# Designing a minibinder against very short patch repair endonuclease

Very short patch repair endonuclease is a bacterial enzyme that nicks DNA beside T:G mismatches. The site here combines a helix carrying Lys9, Arg10, Trp12, Ile13, Met14, Ile17 and Arg18 with a second surface around Lys20, Phe67, Trp68, Lys79, Tyr84 and Trp85. It is greasy and aromatic in places, with many positive charges around.

Target sequence: MVDVFSKEKRSWIMSRIRSKNSKLEVSFRKILWREGFRYRVHYKKLPGKPDIVFTKQKVAVFIDSHFWHGYNWEKKKKKLKSEYWQWKIPYNMERDKRVNKELKKMGWKVLRFWEHEIKKNPYSCIDKIRKALL

The starting binder is a 91-residue helical minibinder. Its helices 1 and 2 lie along the first target helix, and helix 3 reaches Leu80, Tyr84 and Trp85.

Starting binder: MFSLEELIFAFEELLDEIRKAEKFDQSKVDLLGNIAEYLYEDHGDRVPSVLKIAGEVLFKAEIIEDDDEIQEIMIEGLEEIISKLKEIAAQ

A model of the two together, with the target as the first chain:
Amino acid sequence: MVDVFSKEKRSWIMSRIRSKNSKLEVSFRKILWREGFRYRVHYKKLPGKPDIVFTKQKVAVFIDSHFWHGYNWEKKKKKLKSEYWQWKIPYNMERDKRVNKELKKMGWKVLRFWEHEIKKNPYSCIDKIRKALL
Amino acid sequence: MFSLEELIFAFEELLDEIRKAEKFDQSKVDLLGNIAEYLYEDHGDRVPSVLKIAGEVLFKAEIIEDDDEIQEIMIEGLEEIISKLKEIAAQ
């Protein structure tokens, strides 16, 4: 049989795909840890299951993928025409709004960063977190 | 950025994993979602019909409770996705 991809290339493809949404989050958390921040992950007792949680200061941080959270949705919906996508993406956007309101009612500060913001300038995002922790 | 050929491989690998698995689990659905996300990001203009099929499979996986039924739906959907992507790549 003709093998289009080497074993190493095949492994690389699947590794990147399996880690698509977690790789950026992990790298950002490593920078936060190095900068002296101490936080919780997998803190499932909060609405929306924030990606990073500062329990003492009540700060919840979300890292939003462009696809699932509707970045530039008006342009993207032209390409995602099925009933599922036309329902799911707006539903996620509305859920994000409800989660933000609920967390604020519980006394939490809520920060949401698009993945491109973190990729381009993670230290700008960290500065916003630092301000929220004061 | 993944090529269409690399994404076809990813769908084929997922299909193979589903066929070989002792039991079906949510990780297979999650992987389909990740592949579809890359397909949209890297090739969305070329593949709206394929993204439609992926969306329909993901929708059914959200509402159906029977893992055997979900498994069959995913196998059928992946076979259709792979076939259509190979047609598009050959153009």
């Amino acid at each position: 049989m003709v093998d289009v991809f080497s074993k190493e290339k095949r492994s690389w493809i699947m590794s990147r795909i399996r880690s698509k949404n977690s790789k950026l989050e992990v790298s950002f958390r490593k920078i936060l840890w190095r900068e002296g921040f101490r936080y919780r992950v997998h803190y499932k007792k909060l609405p929306g299951k924030p990606d990073i949680v500062f329990t003492k200061q009540k700060v919840a941080v979300f890292i939003d993928s462009h696809f699932w959270h509707g970045y530039n949705w008006e342009k993207k919906k032209k390409k995602l025409k099925s009933e599922y996508w036309q329902w799911k993406i707006p539903y996620n956007m509305e859920r994000d709004k409800r989660v933000n309101k609920e967390l604020k009612k519980m006394g939490w500060k809520v920060l949401r960063f698009w993945e491109h913001e973190i990729k381009k300038n993670p230290y700008s995002c960290i500065d916003k977190i630092r301000k929220a922790l004061l | 950025m993944f090529s269409l050929e690399e994404l076809i491989f990813a769908f084929e690998e997922l299909l193979d994993e589903i066929r070989k698995a002792e039991k079906f689990d949510q990780s297979k659905v999650d992987l389909l979602g990740n592949i579809a996300e890359y397909l949209y990001e890297d090739h969305g203009d070329r593949v709206p019909s394929v993204l439609k099929i992926a969306g329909e499979v993901l929708f059914k996986a959200e509402i159906i409770e029977d893992d055997d039924e979900i498994q069959e739906i995913m196998i059928e959907g992946l076979e259709e996705i792979i076939s259509k992507l190979k047609e598009i790549a050959a153009q």

Every structure and outcome below is computed, a model's estimate of binding and not a laboratory measurement.

## 1. S27D

Problem: Ser27 of the binder sits on helix 2 without a steady target contact. Does an acidic side chain help here, given so many target lysines and arginines?

Solution: Predicted binding is unchanged, and the starting design stays the running best. Asp27 finds no steady partner either, which probably explains the flat result. Nearby, Leu31 now touches Ile17 and Asn34 touches Lys20.

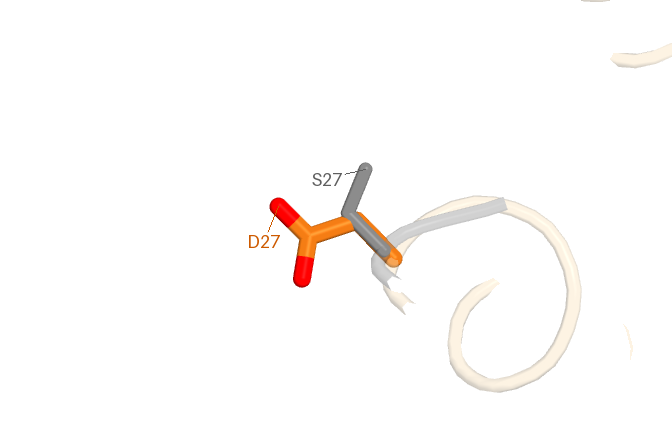
S27D, with the old side chain in gray and the new one in orange; no target residue (these are blue) is close enough to be drawn. The close-ups each come from a single predicted structure, whose polar contacts are dashed; only those that persist from model to model count as bonds in the text.

## 2. I35L/F59M/S83K

Problem: Binder Ile35 on helix 2 rests against target Ile17, Phe59 on helix 3 lies against Tyr84, and Ser83 on helix 4 touches nothing steadily. What happens when all three change together?

Solution: This candidate is more likely to bind, by the model, and all three changes are carried forward. Leu35 keeps Ile17, Met59 reaches Glu83 as well as Tyr84, and Lys83 remains without a contact. Methionine's long, flexible side chain may suit the helix 3 edge, but the trial doesn't separate the three changes.

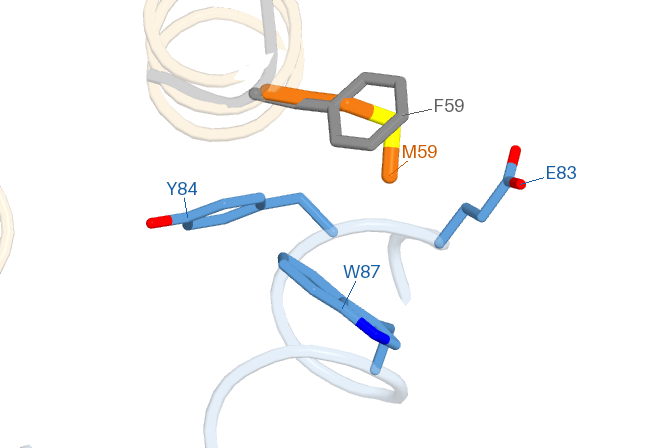
F59M, near target residues Glu83, Tyr84 and Trp87.

## 3. I63K/Q71R

Problem: Ile63 on helix 3 and Gln71 on helix 4 of the binder both lack steady target contacts. Do positive charges at these two positions matter?

Solution: The predicted effect is positive, and the pair joins the running best. Yet neither Lys63 nor Arg71 gains a steady contact, so the interface doesn't explain the improvement, and the two changes can't be told apart.

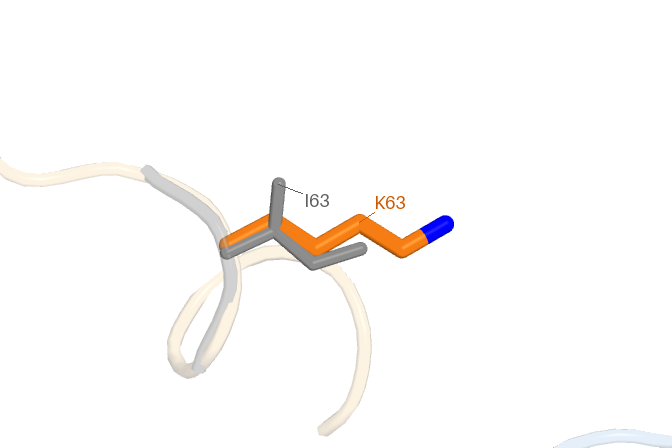
I63K, with no target residue close enough to be drawn.

## 4. S27D

Problem: The running best now carries five changes. Does aspartate at binder position 27, where serine still has no steady contact, behave differently in this background?

Solution: The calculation again sees no real difference, and Ser27 stays. Asp27 is still without a steady partner on the target, so its charge probably has little to act on.

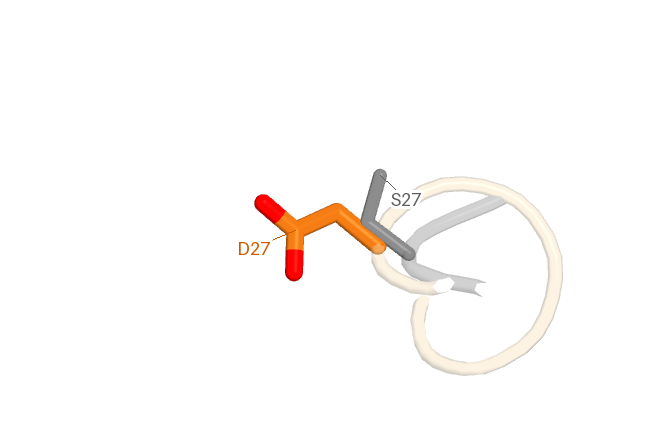
S27D in the newer background, with no target residue close enough to be drawn.

## 5. F9M

Problem: Phe9 on helix 1 of the binder is surrounded by target residues Phe5, Arg10, Ile13 and Met14. Can a flexible, unbranched side chain replace the aromatic ring?

Solution: Predicted binding is about the same, so Phe9 is kept. Met9 still touches Phe5, Arg10 and Ile13 but lets go of Met14, while binder Glu13 picks up a salt bridge with Arg10. Methionine is probably large and greasy enough to fill most of the same space.

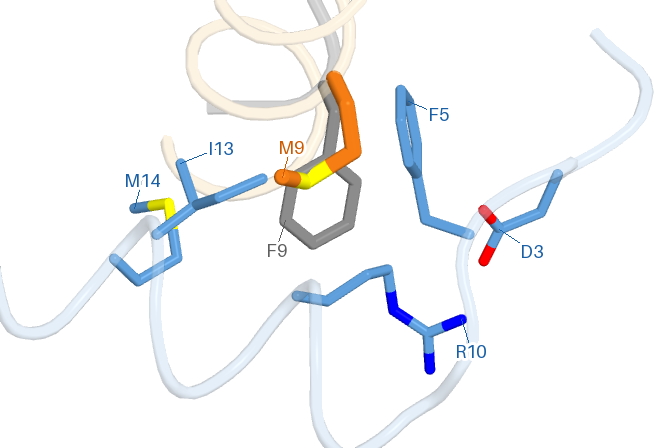
F9M, among target residues Asp3, Phe5, Arg10, Ile13 and Met14.

## 6. F9L/G55P

Problem: Here Phe9, with the same four neighbors, becomes leucine, while Gly55 on helix 3, which only grazes Ser82, Tyr84 and Trp85, becomes proline. Is more bulk at position 55 worth a rigid residue?

Solution: The pair is strongly disfavored by the calculation, and the running best stands. Leu9 loses Met14, and Pro55 does press more firmly against its three neighbors. Elsewhere, Tyr40 leaves Lys76 and Asp45 loses its salt bridge with Lys79. Proline tends to disrupt helices, so it is a reasonable suspect, though the two changes aren't separated.

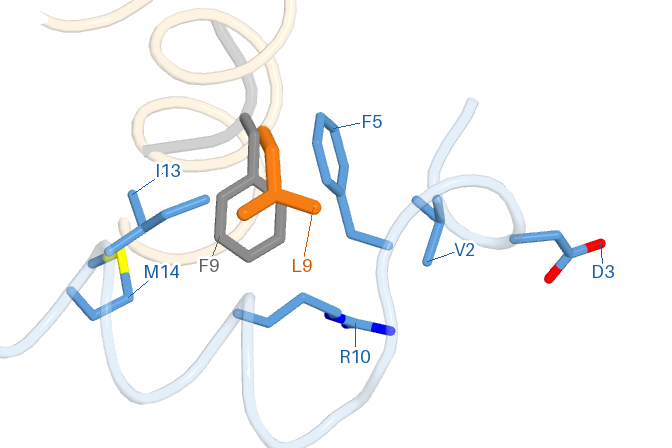
F9L, near target residues Val2, Asp3, Phe5, Arg10, Ile13 and Met14.

## 7. L35F

Problem: Leu35 on helix 2 of the binder rests against target Ile17. Does a larger aromatic side chain do more there?

Solution: Predicted binding doesn't move, and Leu35 remains. Phe35 keeps the Ile17 contact, while Glu62 loses a hydrogen bond to Tyr84 some distance away. Both side chains are hydrophobic, which may be all that Ile17 asks for.

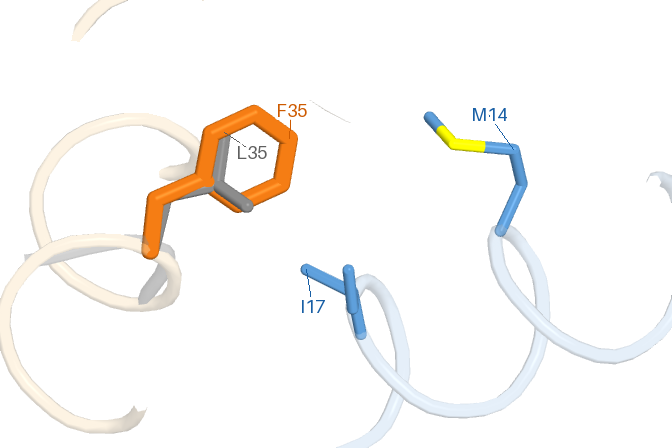
L35F, beside target residues Met14 and Ile17.

## 8. M59V

Problem: Met59 on helix 3 of the binder touches target residues Glu83 and Tyr84. Is a shorter, branched hydrophobic residue enough?

Solution: This change is predicted to impair binding badly, and Met59 stays. Val59 touches Lys88 instead of Glu83 and Tyr84. Around it, Glu62 no longer lies against Tyr84 or Trp87, and Tyr40 leaves Lys79. The likely reason is reach: valine is too short to hold the contacts methionine makes.

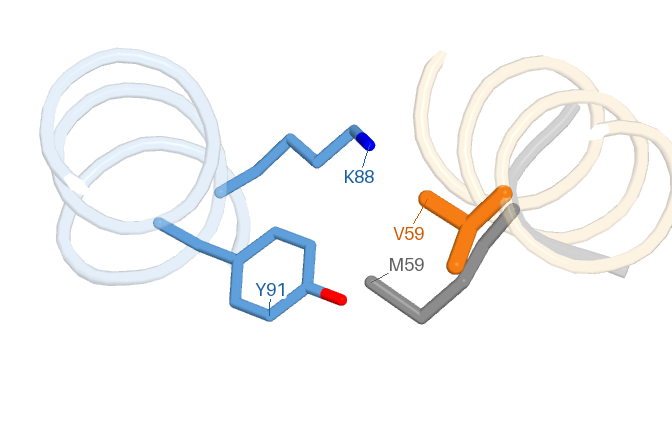
M59V, with the old binder laid onto the new pose, near target residues Lys88 and Tyr91.

## 9. M1D/L51F/M59H

Problem: Binder Met1 has no steady contact. Leu51 on helix 3 touches Leu80 and makes a backbone hydrogen bond to Trp85, and Met59 holds Glu83 and Tyr84. How does the site take an acid, a phenylalanine and a histidine at these positions?

Solution: The candidate is far less likely to bind, by the model, and none of it is kept. Asp1 touches nothing, Phe51 repeats the contacts of Leu51, and His59 keeps only Tyr84. Tyr40 also leaves Lys79, and Lys52 leaves Ser82. The weaker hold at position 59 may contribute, but the three changes came together.

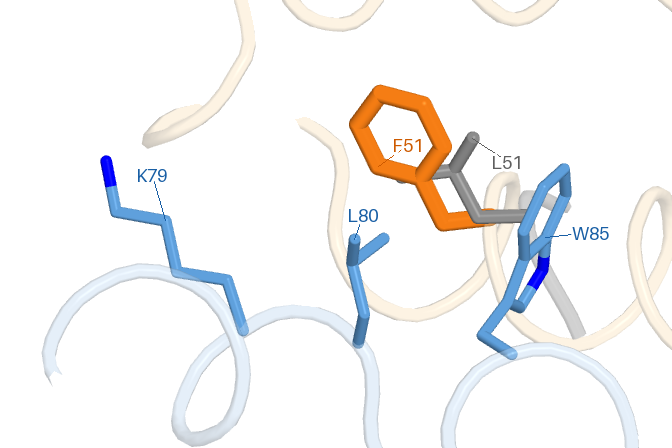
L51F, near target residues Lys79, Leu80 and Trp85.

## 10. Y38R

Problem: Tyr38 on helix 2 of the binder lies against target residues Ile17 and Lys20. Can a long, positively charged side chain work in its place?

Solution: Predicted binding is essentially level, and Tyr38 stays for now. Arg38 keeps Ile17 but not Lys20, and the nearby Glu37 loses its salt bridge with that lysine. Glu41 gains a hydrogen bond to the backbone of Phe67. Like charges repel, which probably keeps Arg38 off Lys20.

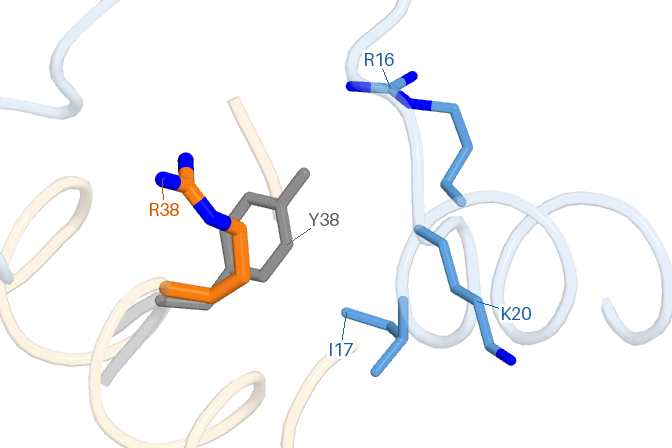
Y38R, near target residues Arg16, Ile17 and Lys20.

## 11. F9A/N34A/E41P

Problem: Three contacting binder residues change at once. Phe9 sits among Phe5, Arg10, Ile13 and Met14; Asn34 hydrogen-bonds to the backbone of Ile17 and touches Lys20; Glu41 forms a salt bridge with Lys20. How much does the interface depend on them?

Solution: Predicted binding is greatly reduced, and the running best is untouched. Ala9 keeps only Phe5 and Arg10, Ala34 just grazes Ile17, and Pro41 touches nothing steadily. Lost size, polarity and charge all plausibly count, in shares this trial can't assign.

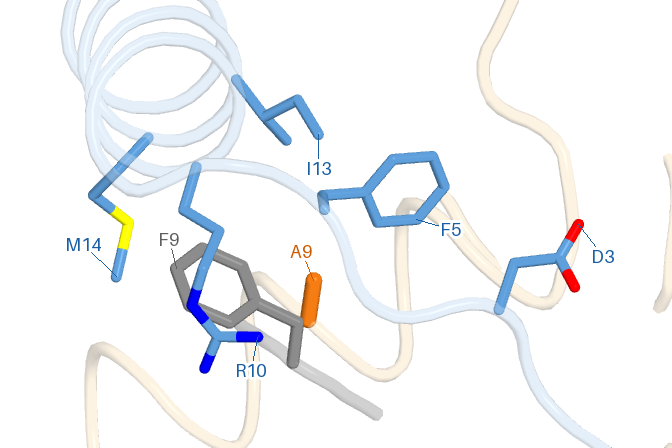
F9A, among target residues Asp3, Phe5, Arg10, Ile13 and Met14.

## 12. L31E

Problem: Leu31 on helix 2 of the binder touches Ile17 and Arg18 of the target. Is a salt bridge to the arginine a better use of this position?

Solution: The change is disfavored by the calculation, and Leu31 is kept. Glu31 does form the salt bridge with Arg18, but it gives up Ile17. An acidic side chain is a poor match for a greasy neighbor, and the new charge pair doesn't seem to make up for that.

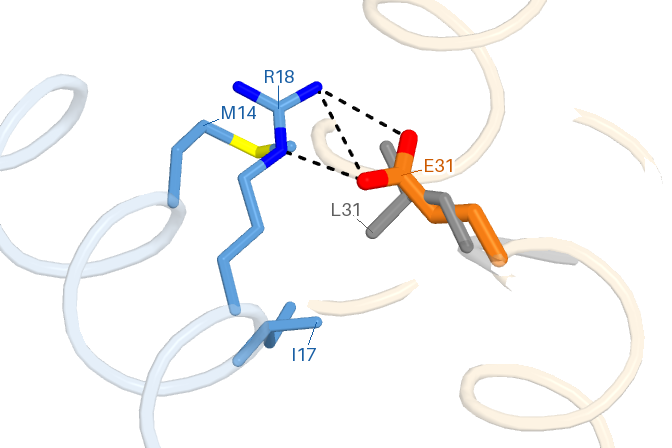
L31E, near target residues Met14, Ile17 and Arg18.

## 13. Y38I

Problem: Tyr38 returns to the question, still against Ile17 and Lys20. What if the aromatic ring gives way to a compact, branched aliphatic side chain?

Solution: This single change is predicted to improve binding, and Ile38 enters the running best. It keeps both contacts, even though Glu37 loses its salt bridge with Lys20. A purely hydrophobic side chain probably suits Ile17 better than one with a polar hydroxyl.

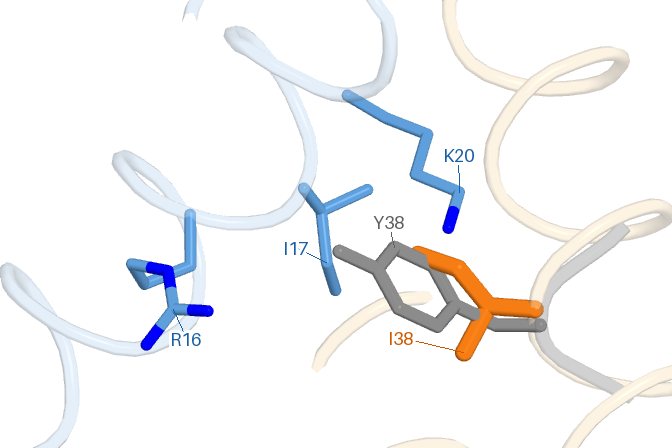
Y38I, near target residues Arg16, Ile17 and Lys20.

## 14. E17F

Problem: Glu17 on helix 1 of the binder forms a salt bridge with target Arg18. Could an aromatic ring find more to hold?

Solution: The predicted effect is negative, so Glu17 stays. Phe17 makes no steady target contact. The simplest reading is that a charge pair is lost and nothing replaces it.

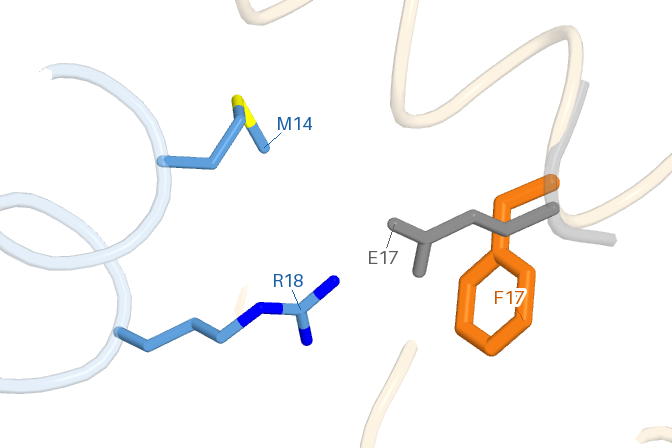
E17F, near target residues Met14 and Arg18.

## 15. F2W

Problem: Phe2, in the loop before helix 1 of the binder, touches Trp12, Ile13 and Ile17. Does a bigger aromatic side chain gain ground?

Solution: The model rates this candidate less likely to bind, and Phe2 is retained. Trp2 keeps all three contacts and adds Arg16, while Glu37 regains its salt bridge with Lys20. The contacts don't explain the drop.

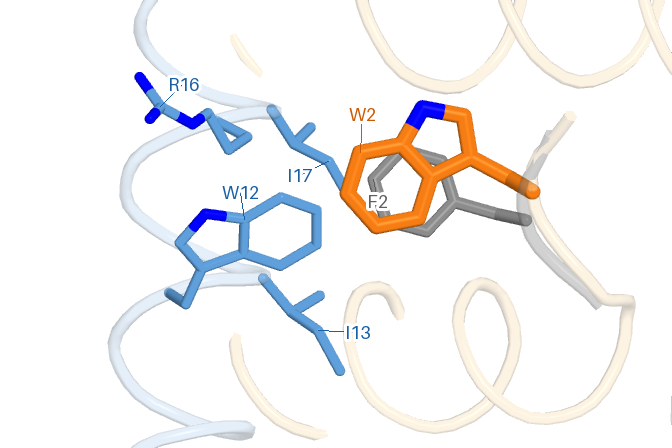
F2W, near target residues Trp12, Ile13, Arg16 and Ile17.

## 16. E13M/I38L/K52H

Problem: Binder Glu13 touches Met14, Ile38 touches Ile17 and Lys20, and Lys52 touches Ser82. Do a methionine, a leucine and a histidine serve these places as well?

Solution: Predicted binding is reduced, and all three originals stay. Each new side chain touches the same target residues as the old one, and Glu37 again pairs with Lys20. Nothing in the contacts accounts for the loss, and no one change can be blamed.

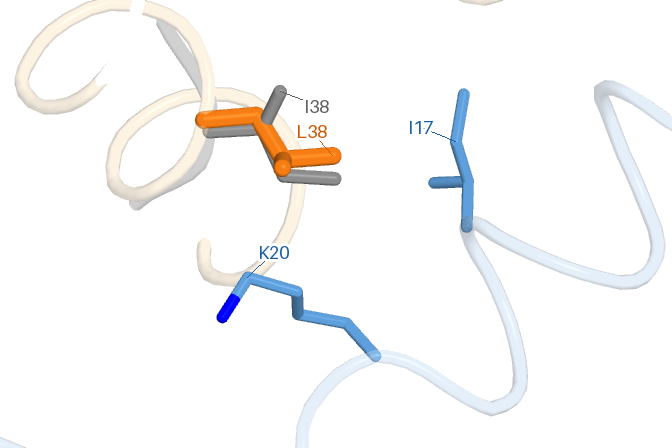
I38L, near target residues Ile17 and Lys20.

## 17. Q26W/E37D/E41A

Problem: On helix 2 of the binder, Gln26 has no steady contact. Glu37 touches Lys20 and Phe67 and hydrogen-bonds to Asn21 and Trp68, though it lies near the like-charged Glu115. Glu41 forms a salt bridge with Lys20. Can a new tryptophan offset trimming both acids?

Solution: The calculation comes down heavily against it, and the running best holds. The whole binder settles differently: Trp26 touches Arg95, Asp37 keeps only Trp68, and Ala41 touches nothing steadily. Weaker acidic contact with Lys20 may matter, but the shift and the joint changes blur the cause.

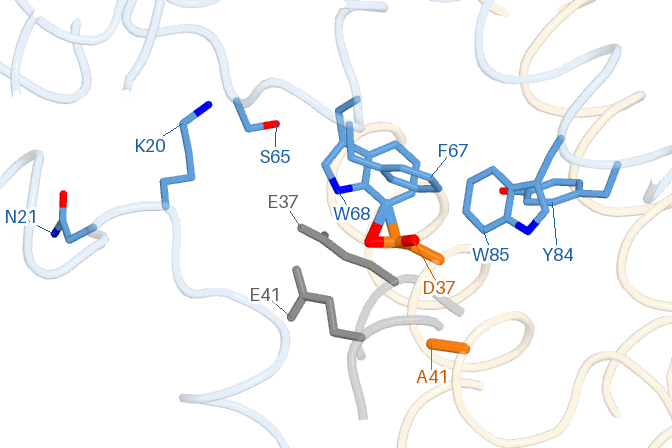
E37D/E41A, near target residues Lys20, Asn21, Ser65, Phe67, Trp68, Tyr84 and Trp85.

## The overall best

The best design is the one reached with Y38I. It carries I35L/F59M/S83K, I63K/Q71R and Y38I, and its predicted binding is far better than that of the start.

Final binder: MFSLEELIFAFEELLDEIRKAEKFDQSKVDLLGNLAEILYEDHGDRVPSVLKIAGEVLMKAEKIEDDDEIREIMIEGLEEIIKKLKEIAAQ

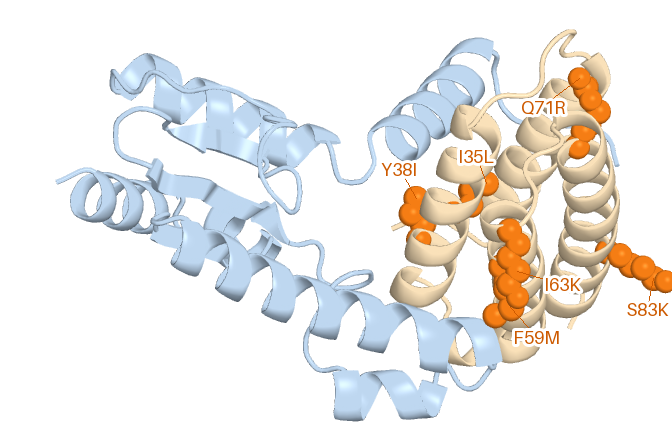
The whole final complex, with the target in pale blue, the binder in pale orange, and the side chains that differ from the start as orange spheres.

## What this target wants from a binder

The predictions favor a hydrophobic strip facing the first target helix. Phe2 does better than tryptophan, Phe9 and methionine come out level, and Leu31 beats glutamate. Position 35 accepts leucine or phenylalanine against Ile17. At position 38, isoleucine improves on tyrosine, which arginine only equals.

On helix 3, position 59 favors a long, flexible methionine near Glu83 and Tyr84; valine alone costs a great deal.

Acids belong where they meet a positive charge, as Glu17 does with Arg18. Glu37 and Glu41 near Lys20 look worth keeping, as does Asn34 by the backbone of Ile17, but these were only altered alongside other residues.

What to avoid is a charge in place of a greasy contact, or a short side chain where reach is needed. Proline within a helix is also suspect, since both candidates containing it fall far, though never on its own. The gains that came with Lys63, Arg71 and Lys83 remain unexplained by contacts, so they are weak grounds for a rule.